Nanobody design against an Asp23/Gls24 family envelope stress response protein

The target, from Chloroflexota bacterium: MSEQLGTVTVAPDVIREIVRQTARAIPGVARMDTFQSPRVNRLLTARAATGIALDLDADLATIDLFIIAEPDAPMLSLGQTLQREIQRAVEDGLGMSVKQINVHIEDVADRFATTPE

The starting nanobody, numbered sequentially along its chain: QVQLQESGGGLVQPGGSLRLSCAASGSLDDILLLGWYRQDPGKGRELVALILSEKFPSYAGSVKGRFTISRDNAKNTVYLEMSSLKPEDTAVYYCNAKNLFSPDARPAFWGQGTQVTVSS

Predicted starting complex, target first:
Amino acid sequence: MSEQLGTVTVAPDVIREIVRQTARAIPGVARMDTFQSPRVNRLLTARAATGIALDLDADLATIDLFIIAEPDAPMLSLGQTLQREIQRAVEDGLGMSVKQINVHIEDVADRFATTPE
Amino acid sequence: QVQLQESGGGLVQPGGSLRLSCAASGSLDDILLLGWYRQDPGKGRELVALILSEKFPSYAGSVKGRFTISRDNAKNTVYLEMSSLKPEDTAVYYCNAKNLFSPDARPAFWGQGTQVTVSS
Repeated sequence: MSEQLGTVTVAPDVIREIVRQTARAIPGVARMDTFQSPRVNRLLTARAATGIALDLDADLATIDLFIIAEPDAPMLSLGQTLQREIQRAVEDGLGMSVKQINVHIEDVADRFATTPE
Repeated sequence: QVQLQESGGGLVQPGGSLRLSCAASGSLDDILLLGWYRQDPGKGRELVALILSEKFPSYAGSVKGRFTISRDNAKNTVYLEMSSLKPEDTAVYYCNAKNLFSPDARPAFWGQGTQVTVSS
């Protein structure tokens, strides 16, 4: 019933993948904002590859996710839904504490090129 | 609905090895987070290892380098390979499966547990 999770032992890749899968399941998210810029600072490699930056301060996670939204997505409610669902997934799934979730909507998908409808 | 059954526990001397298995009845296709927890009597359950999909294992610090978690989707089974066992590893070990990616439902499923005893 009760579970205790040593949150400092959870690998960052697990955290990023939980966040990525949760975000992609939310209506209004077209995709994660990833990029291929080989001249960019190596410290951004996980952000570039996943669209997620983590800051793990002992027992607290700060999560920045960078997404491309669907056209006509209601941006405020999308951001709020992302914050709520990601916090739930990380806290309930991994037992970690979440300090802050920052949602960055970097672009909107092209209506004629990427809109499924 | 997933039912989990652990096996492979037993009595072993310090420095020994065991392989725990967790067989699932029901589909694991929608269950992406699998793990092993352990519990001493009178204490809460402690995370030992997690695996997300087949690609992303994570370990408690006390077992890193000694334990390996893996998943075999064809056999519907998750494993914990334990080596260099210590008396401190003595506990009941529980398999756990979580469905984290449905926003409306996040059931967690637990097995009945298997006893591991490391005794000098």

All structures and effects on binding described here are computed predictions, not measurements.

1. What does L33Y in the binder's CDR1 do? The swap is predicted to impair binding greatly, so the starting design remains the reference, the best so far. L33 rests against target G93, while the variant has no reliable placement. Glycine lets a partner approach the helix closely, perhaps too closely for tyrosine's ring.

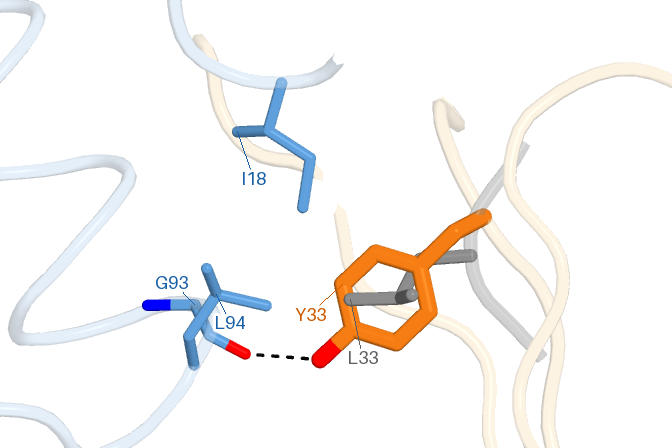
L33Y near target I18, G93 and L94, with the old side chain gray, the new one orange and target residues blue. Each close-up shows one of several predicted models, with close polar atoms joined by dashes; the discussion ignores those that don't recur across predictions.

2. How does K98R/L100F in CDR3 fare? Predicted binding is far weaker, and the reference stays. K98 hydrogen-bonds to the backbone of target G93, and L100 lies against I18 and G93. The variant cannot be placed with confidence; either larger side chain might crowd this spot.

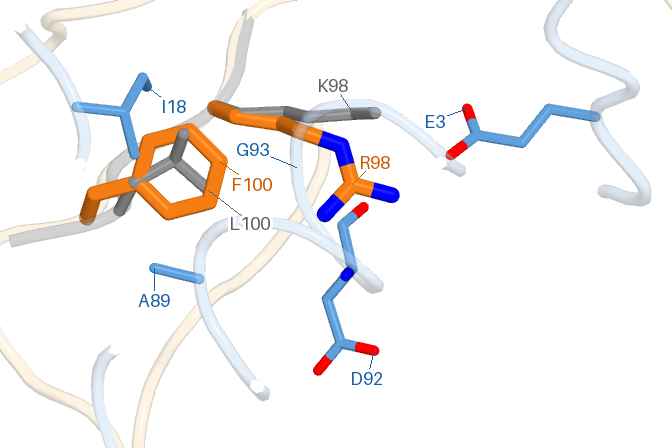
K98R/L100F overlaid on the earlier pose, near target I18, A89, D92 and G93.

3. What follows from L50Y/L52I in CDR2? The pair is predicted to impair binding severely and is dropped. L50 only grazes target L94, while L52 sits on helical E17 and I18. No dependable pose emerges, suggesting that the added ring, the shifted branch or both fit poorly.

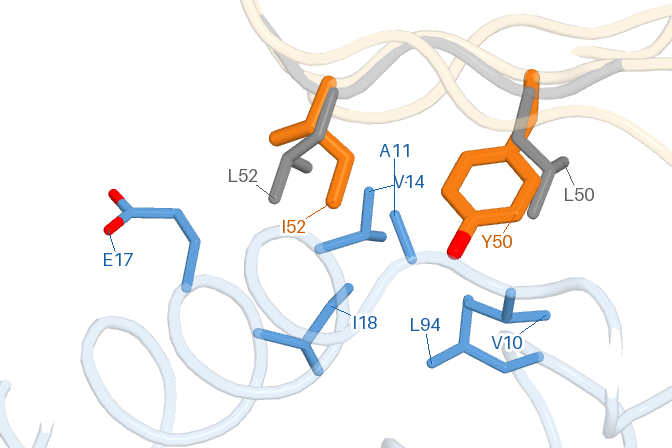
L50Y/L52I overlaid on the earlier pose, near target V14, E17, I18 and L94.

4. What happens with F56K/S58V/Y59N in CDR2? A large loss of binding is predicted, and none is kept. F56 covers target D13, V14 and E17, S58 hydrogen-bonds to the backbone of T9 and A11, and Y59 brushes T9. The variant's placement is uncertain. Lysine might seem suited to the acidic residues, but this set gives up both an aromatic face and serine's hydroxyl.

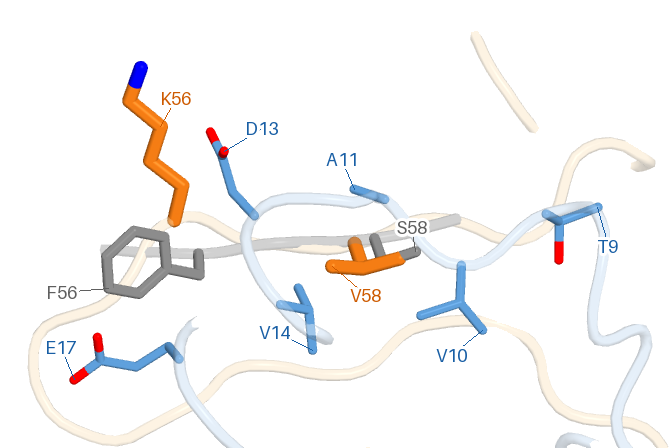
F56K/S58V overlaid on the earlier pose, near target T9, A11, D13, V14 and E17.

5. And F56H/S58M at two of the same positions? These swaps are also predicted to impair binding greatly, leaving the reference unchanged. No trustworthy pose results. Histidine offers the target helix a more polar ring, and methionine cannot reproduce serine's hydrogen bonds to the target loop; either could matter.

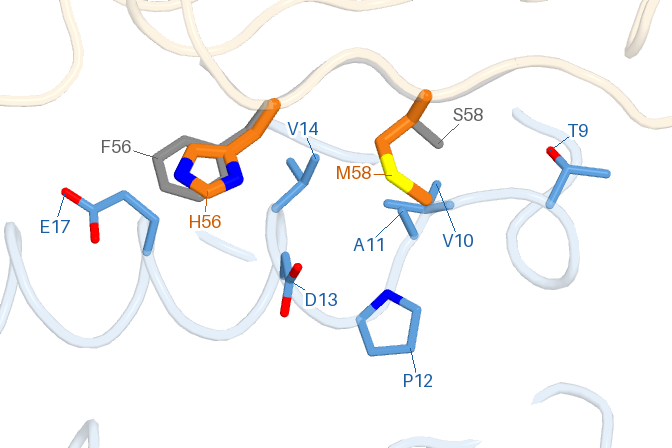
F56H/S58M overlaid on the earlier pose, near target T9, A11, D13, V14 and E17.

6. What is the effect of F101Y in CDR3? Modelled binding falls sharply, so F101 stays. Its ring lies against target I18, Q21 and T22, whereas the tyrosine variant finds no convincing pose. The added hydroxyl may lack room or a polar partner.

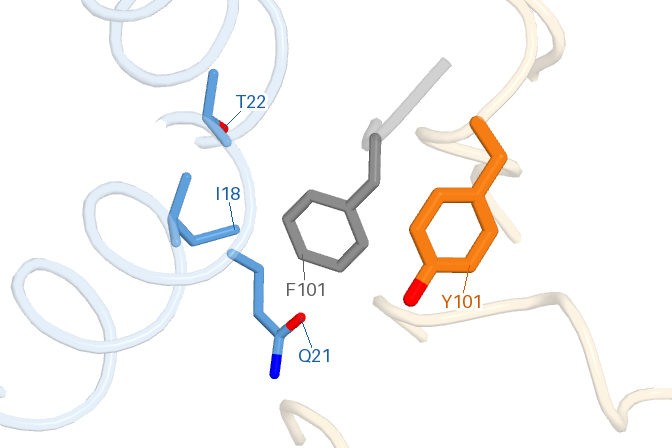
F101Y overlaid on the earlier pose, near target I18, Q21 and T22.

7. Where does L100V/A105P in CDR3 lead? It is predicted to improve binding and becomes the reference. V100 keeps leucine's contacts with target I18 and G93, neither residue at 105 touches the target steadily, and binder L33 loses G93. The contacts do not explain the gain, though valine and proline could both restrict the loop's motion.

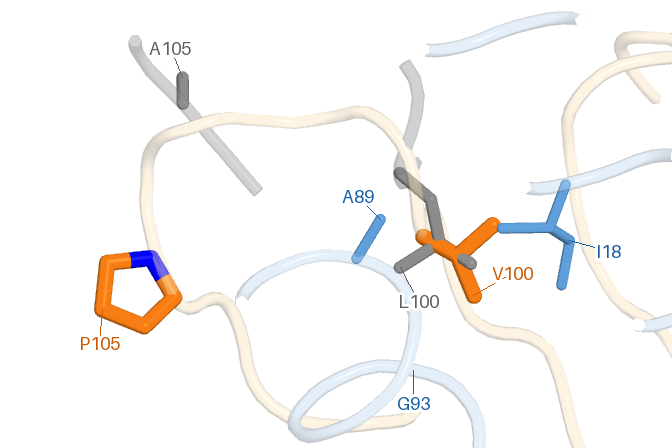
L100V/A105P near target I18, A89 and G93.

8. What does S102P in CDR3 do? Binding is predicted to improve, and the swap is carried forward. The backbone of S102 hydrogen-bonds to target R88; proline instead nestles against T22, A25, I26 and E85, plausibly a good home for a compact nonpolar ring. The pose also shifts. Binder L33 regains G93, L50 trades V10 for V14, K98 bonds to the D92 backbone, and V100 leaves I18 and G93.

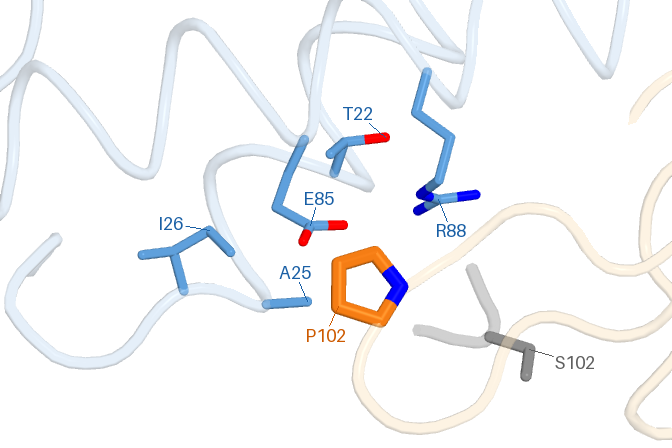
S102P near target T22, A25, I26, E85 and R88, with the old binder overlaid on the new pose.

9. How does L32F/S53L/P105N, spanning all three CDRs, compare? The set is predicted to impair binding and is discarded. Position 32 loses its faint touch on target Q21, and L53 cannot make serine's hydrogen bond to that residue. N105 hydrogen-bonds to R88, where P105 now packs. Binder L50 also loses V14 and P102 loses A25, so the new bond apparently fails to offset the losses.

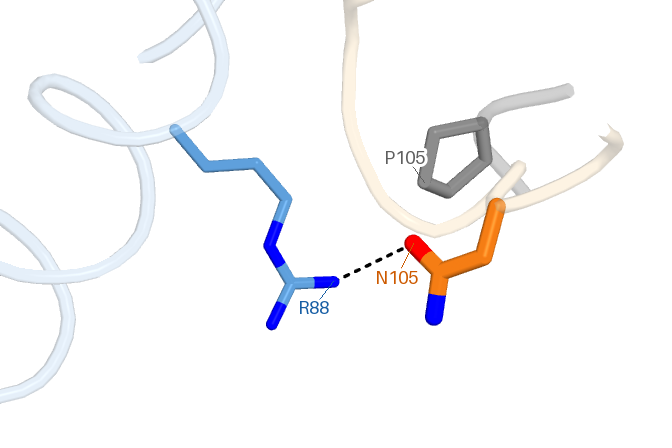
P105N beside target R88.

10. What comes of L50M/P105G in CDR2 and CDR3? Predicted binding drops steeply, and the reference stands. M50 keeps target L94 but loses V14, G105 scarcely reaches R88, and binder V100 loses D92. Thinner packing and a more flexible CDR3 may both contribute.

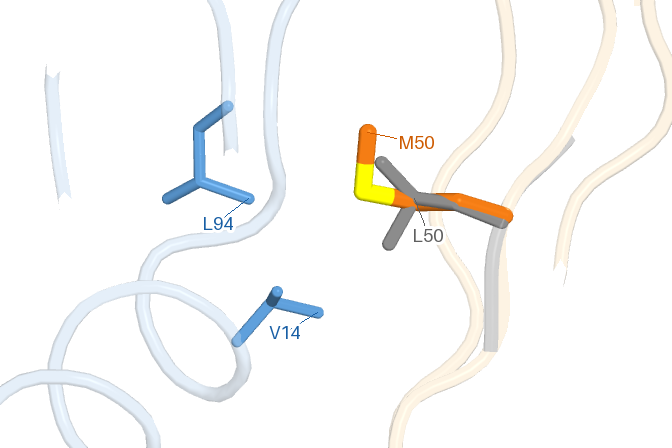
L50M near target V14 and L94.

11. What about F101L in CDR3? It is predicted to leave binding about the same and is not adopted. Leucine holds target Q21 and T22 but loses I18. Binder L32 and V100 pick up I18, and L33 reaches L94, which may compensate. An aromatic ring seems dispensable here.

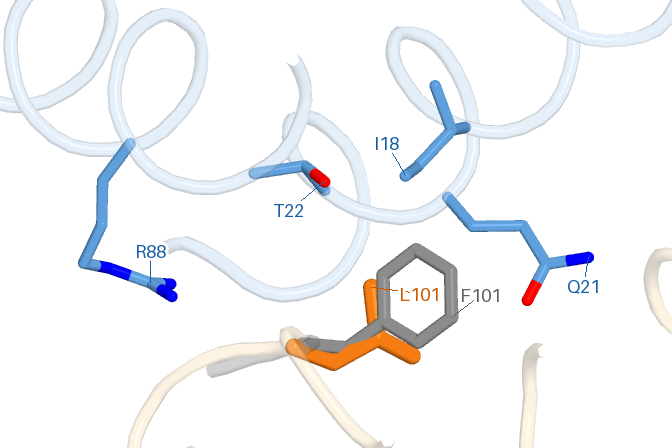
F101L near target I18, Q21, T22 and R88.

12. How does L32M/P57T/V100I, with a swap in each CDR, turn out? The trio is predicted to improve binding and becomes the reference. M32 has no steady contact, and T57, like proline, only skims target A11 and V14. I100 keeps A89 and a backbone hydrogen bond to R88, exchanging D92 for I18 and G93. Its extra carbon may help bridge the two helices, though its share is not isolated. Elsewhere, binder L33 gains I18, L50 trades V14 for V10, F56 loses V14 and K98 loses its bond to D92.

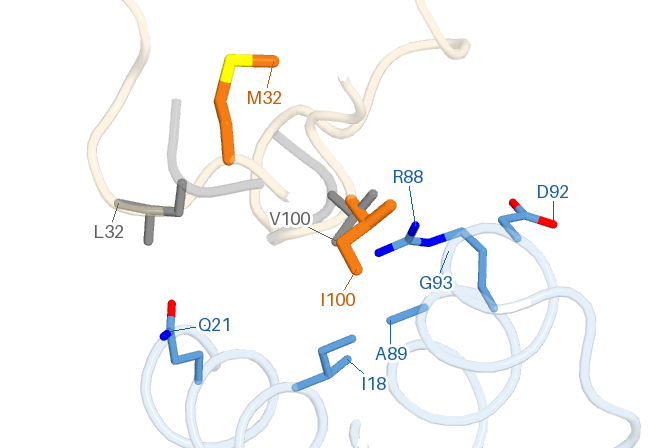
L32M/V100I near target I18, Q21, R88, A89, D92 and G93.

13. What does S58N in CDR2 bring? It is predicted to impair binding, so serine stays. S58 packs against target V10 and A11 and bonds to the A11 backbone. Asparagine adds a bond to the T9 backbone but stops packing on A11, while binder L33 loses I18 and L50 loses V10. The larger side chain may cost a close fit.

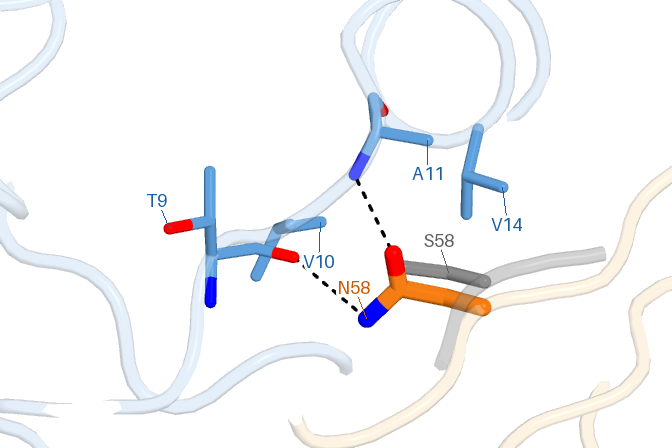
S58N near target T9, V10, A11 and V14.

14. How does L33F/L52E in CDR1 and CDR2 fare? Binding is predicted to suffer badly, and neither swap is kept. Both leucines touch target I18, with L33 also on G93 and L52 on E17. The variant has no reliable pose. Glutamate could repel E17, and phenylalanine may crowd G93.

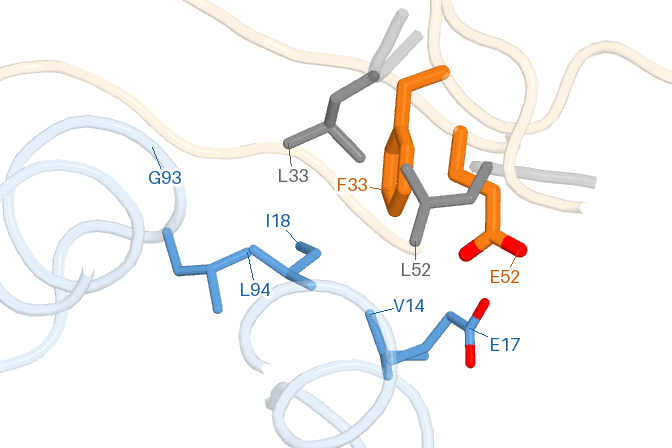
L33F/L52E near target E17, I18, G93 and L94.

15. What results from L33I/L50S/F101L across the three CDRs? The combination is predicted to impair binding greatly and is set aside. I33 retains target I18 and G93, but S50 loses V10, L101 loses I18, and binder S58 stops packing on V10 and A11. F101L alone made little difference on an earlier reference, so lost support around the target loop is a plausible cause.

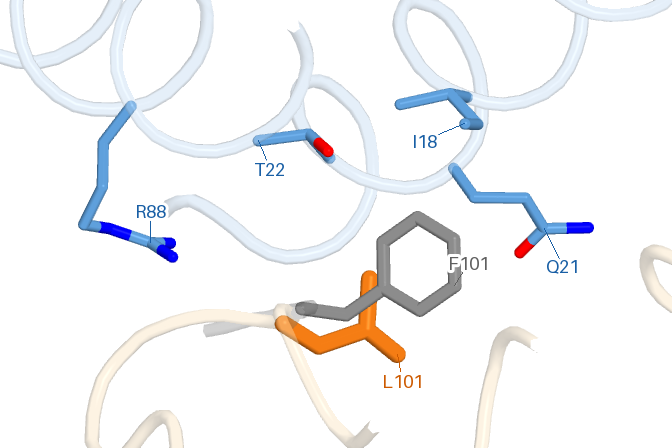
F101L near target I18, Q21, T22 and R88.

16. What happens with L33I/S58R/I100L, again in all three CDRs? Much weaker binding is predicted, and the reference holds. L33 and I100 share target I18 and G93, while S58 sits against V10 and A11. The variant cannot be placed confidently. Arginine may be too long for serine's niche, although the other swaps could contribute.

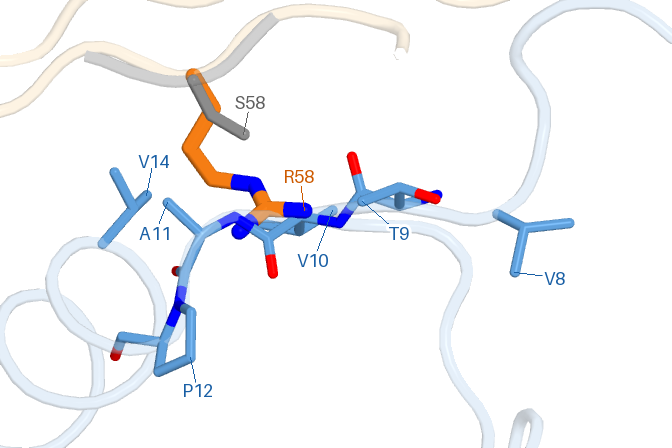
S58R overlaid on the earlier pose, near target T9, V10, A11 and V14.

The best design comes from round 12 and carries L32M/P57T/L100I/S102P/A105P. It has a confidently modelled interface and is predicted to bind far better than the start.

Its sequence: QVQLQESGGGLVQPGGSLRLSCAASGSLDDIMLLGWYRQDPGKGRELVALILSEKFTSYAGSVKGRFTISRDNAKNTVYLEMSSLKPEDTAVYYCNAKNIFPPDPRPAFWGQGTQVTVSS

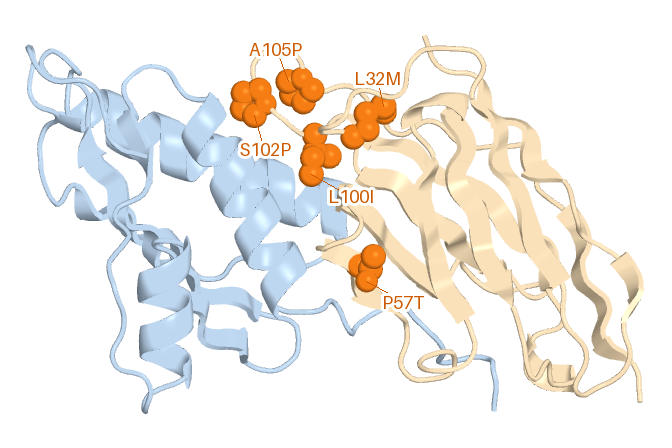
The final complex, with the target pale blue, the binder pale orange and side chains that differ from the start as orange spheres.

On this target, the predictions favor close nonpolar packing around helical I18, shared by binder L33, L52, I100 and F101. In CDR3, they favor a branched aliphatic residue at 100, phenylalanine or leucine at 101, and proline at 102 against target T22, A25, I26 and E85. P105 packs on target R88 and K98 bonds to the G93 backbone, though neither is tested alone.

In CDR2, the favored design keeps L50 on target V10, F56 over D13 and E17, S53 as a possible partner for Q21, and a small serine at 58 bonded to the A11 backbone. Framework E46 adds a contact with target L5.

The clearest swaps to avoid are tyrosine at binder 33 or 101 and asparagine at 58. Combined swaps also caution against bulk near target G93, an acidic residue beside E17, and replacing binder L50 or P105. An added hydrogen bond is not favored when it comes with lost packing.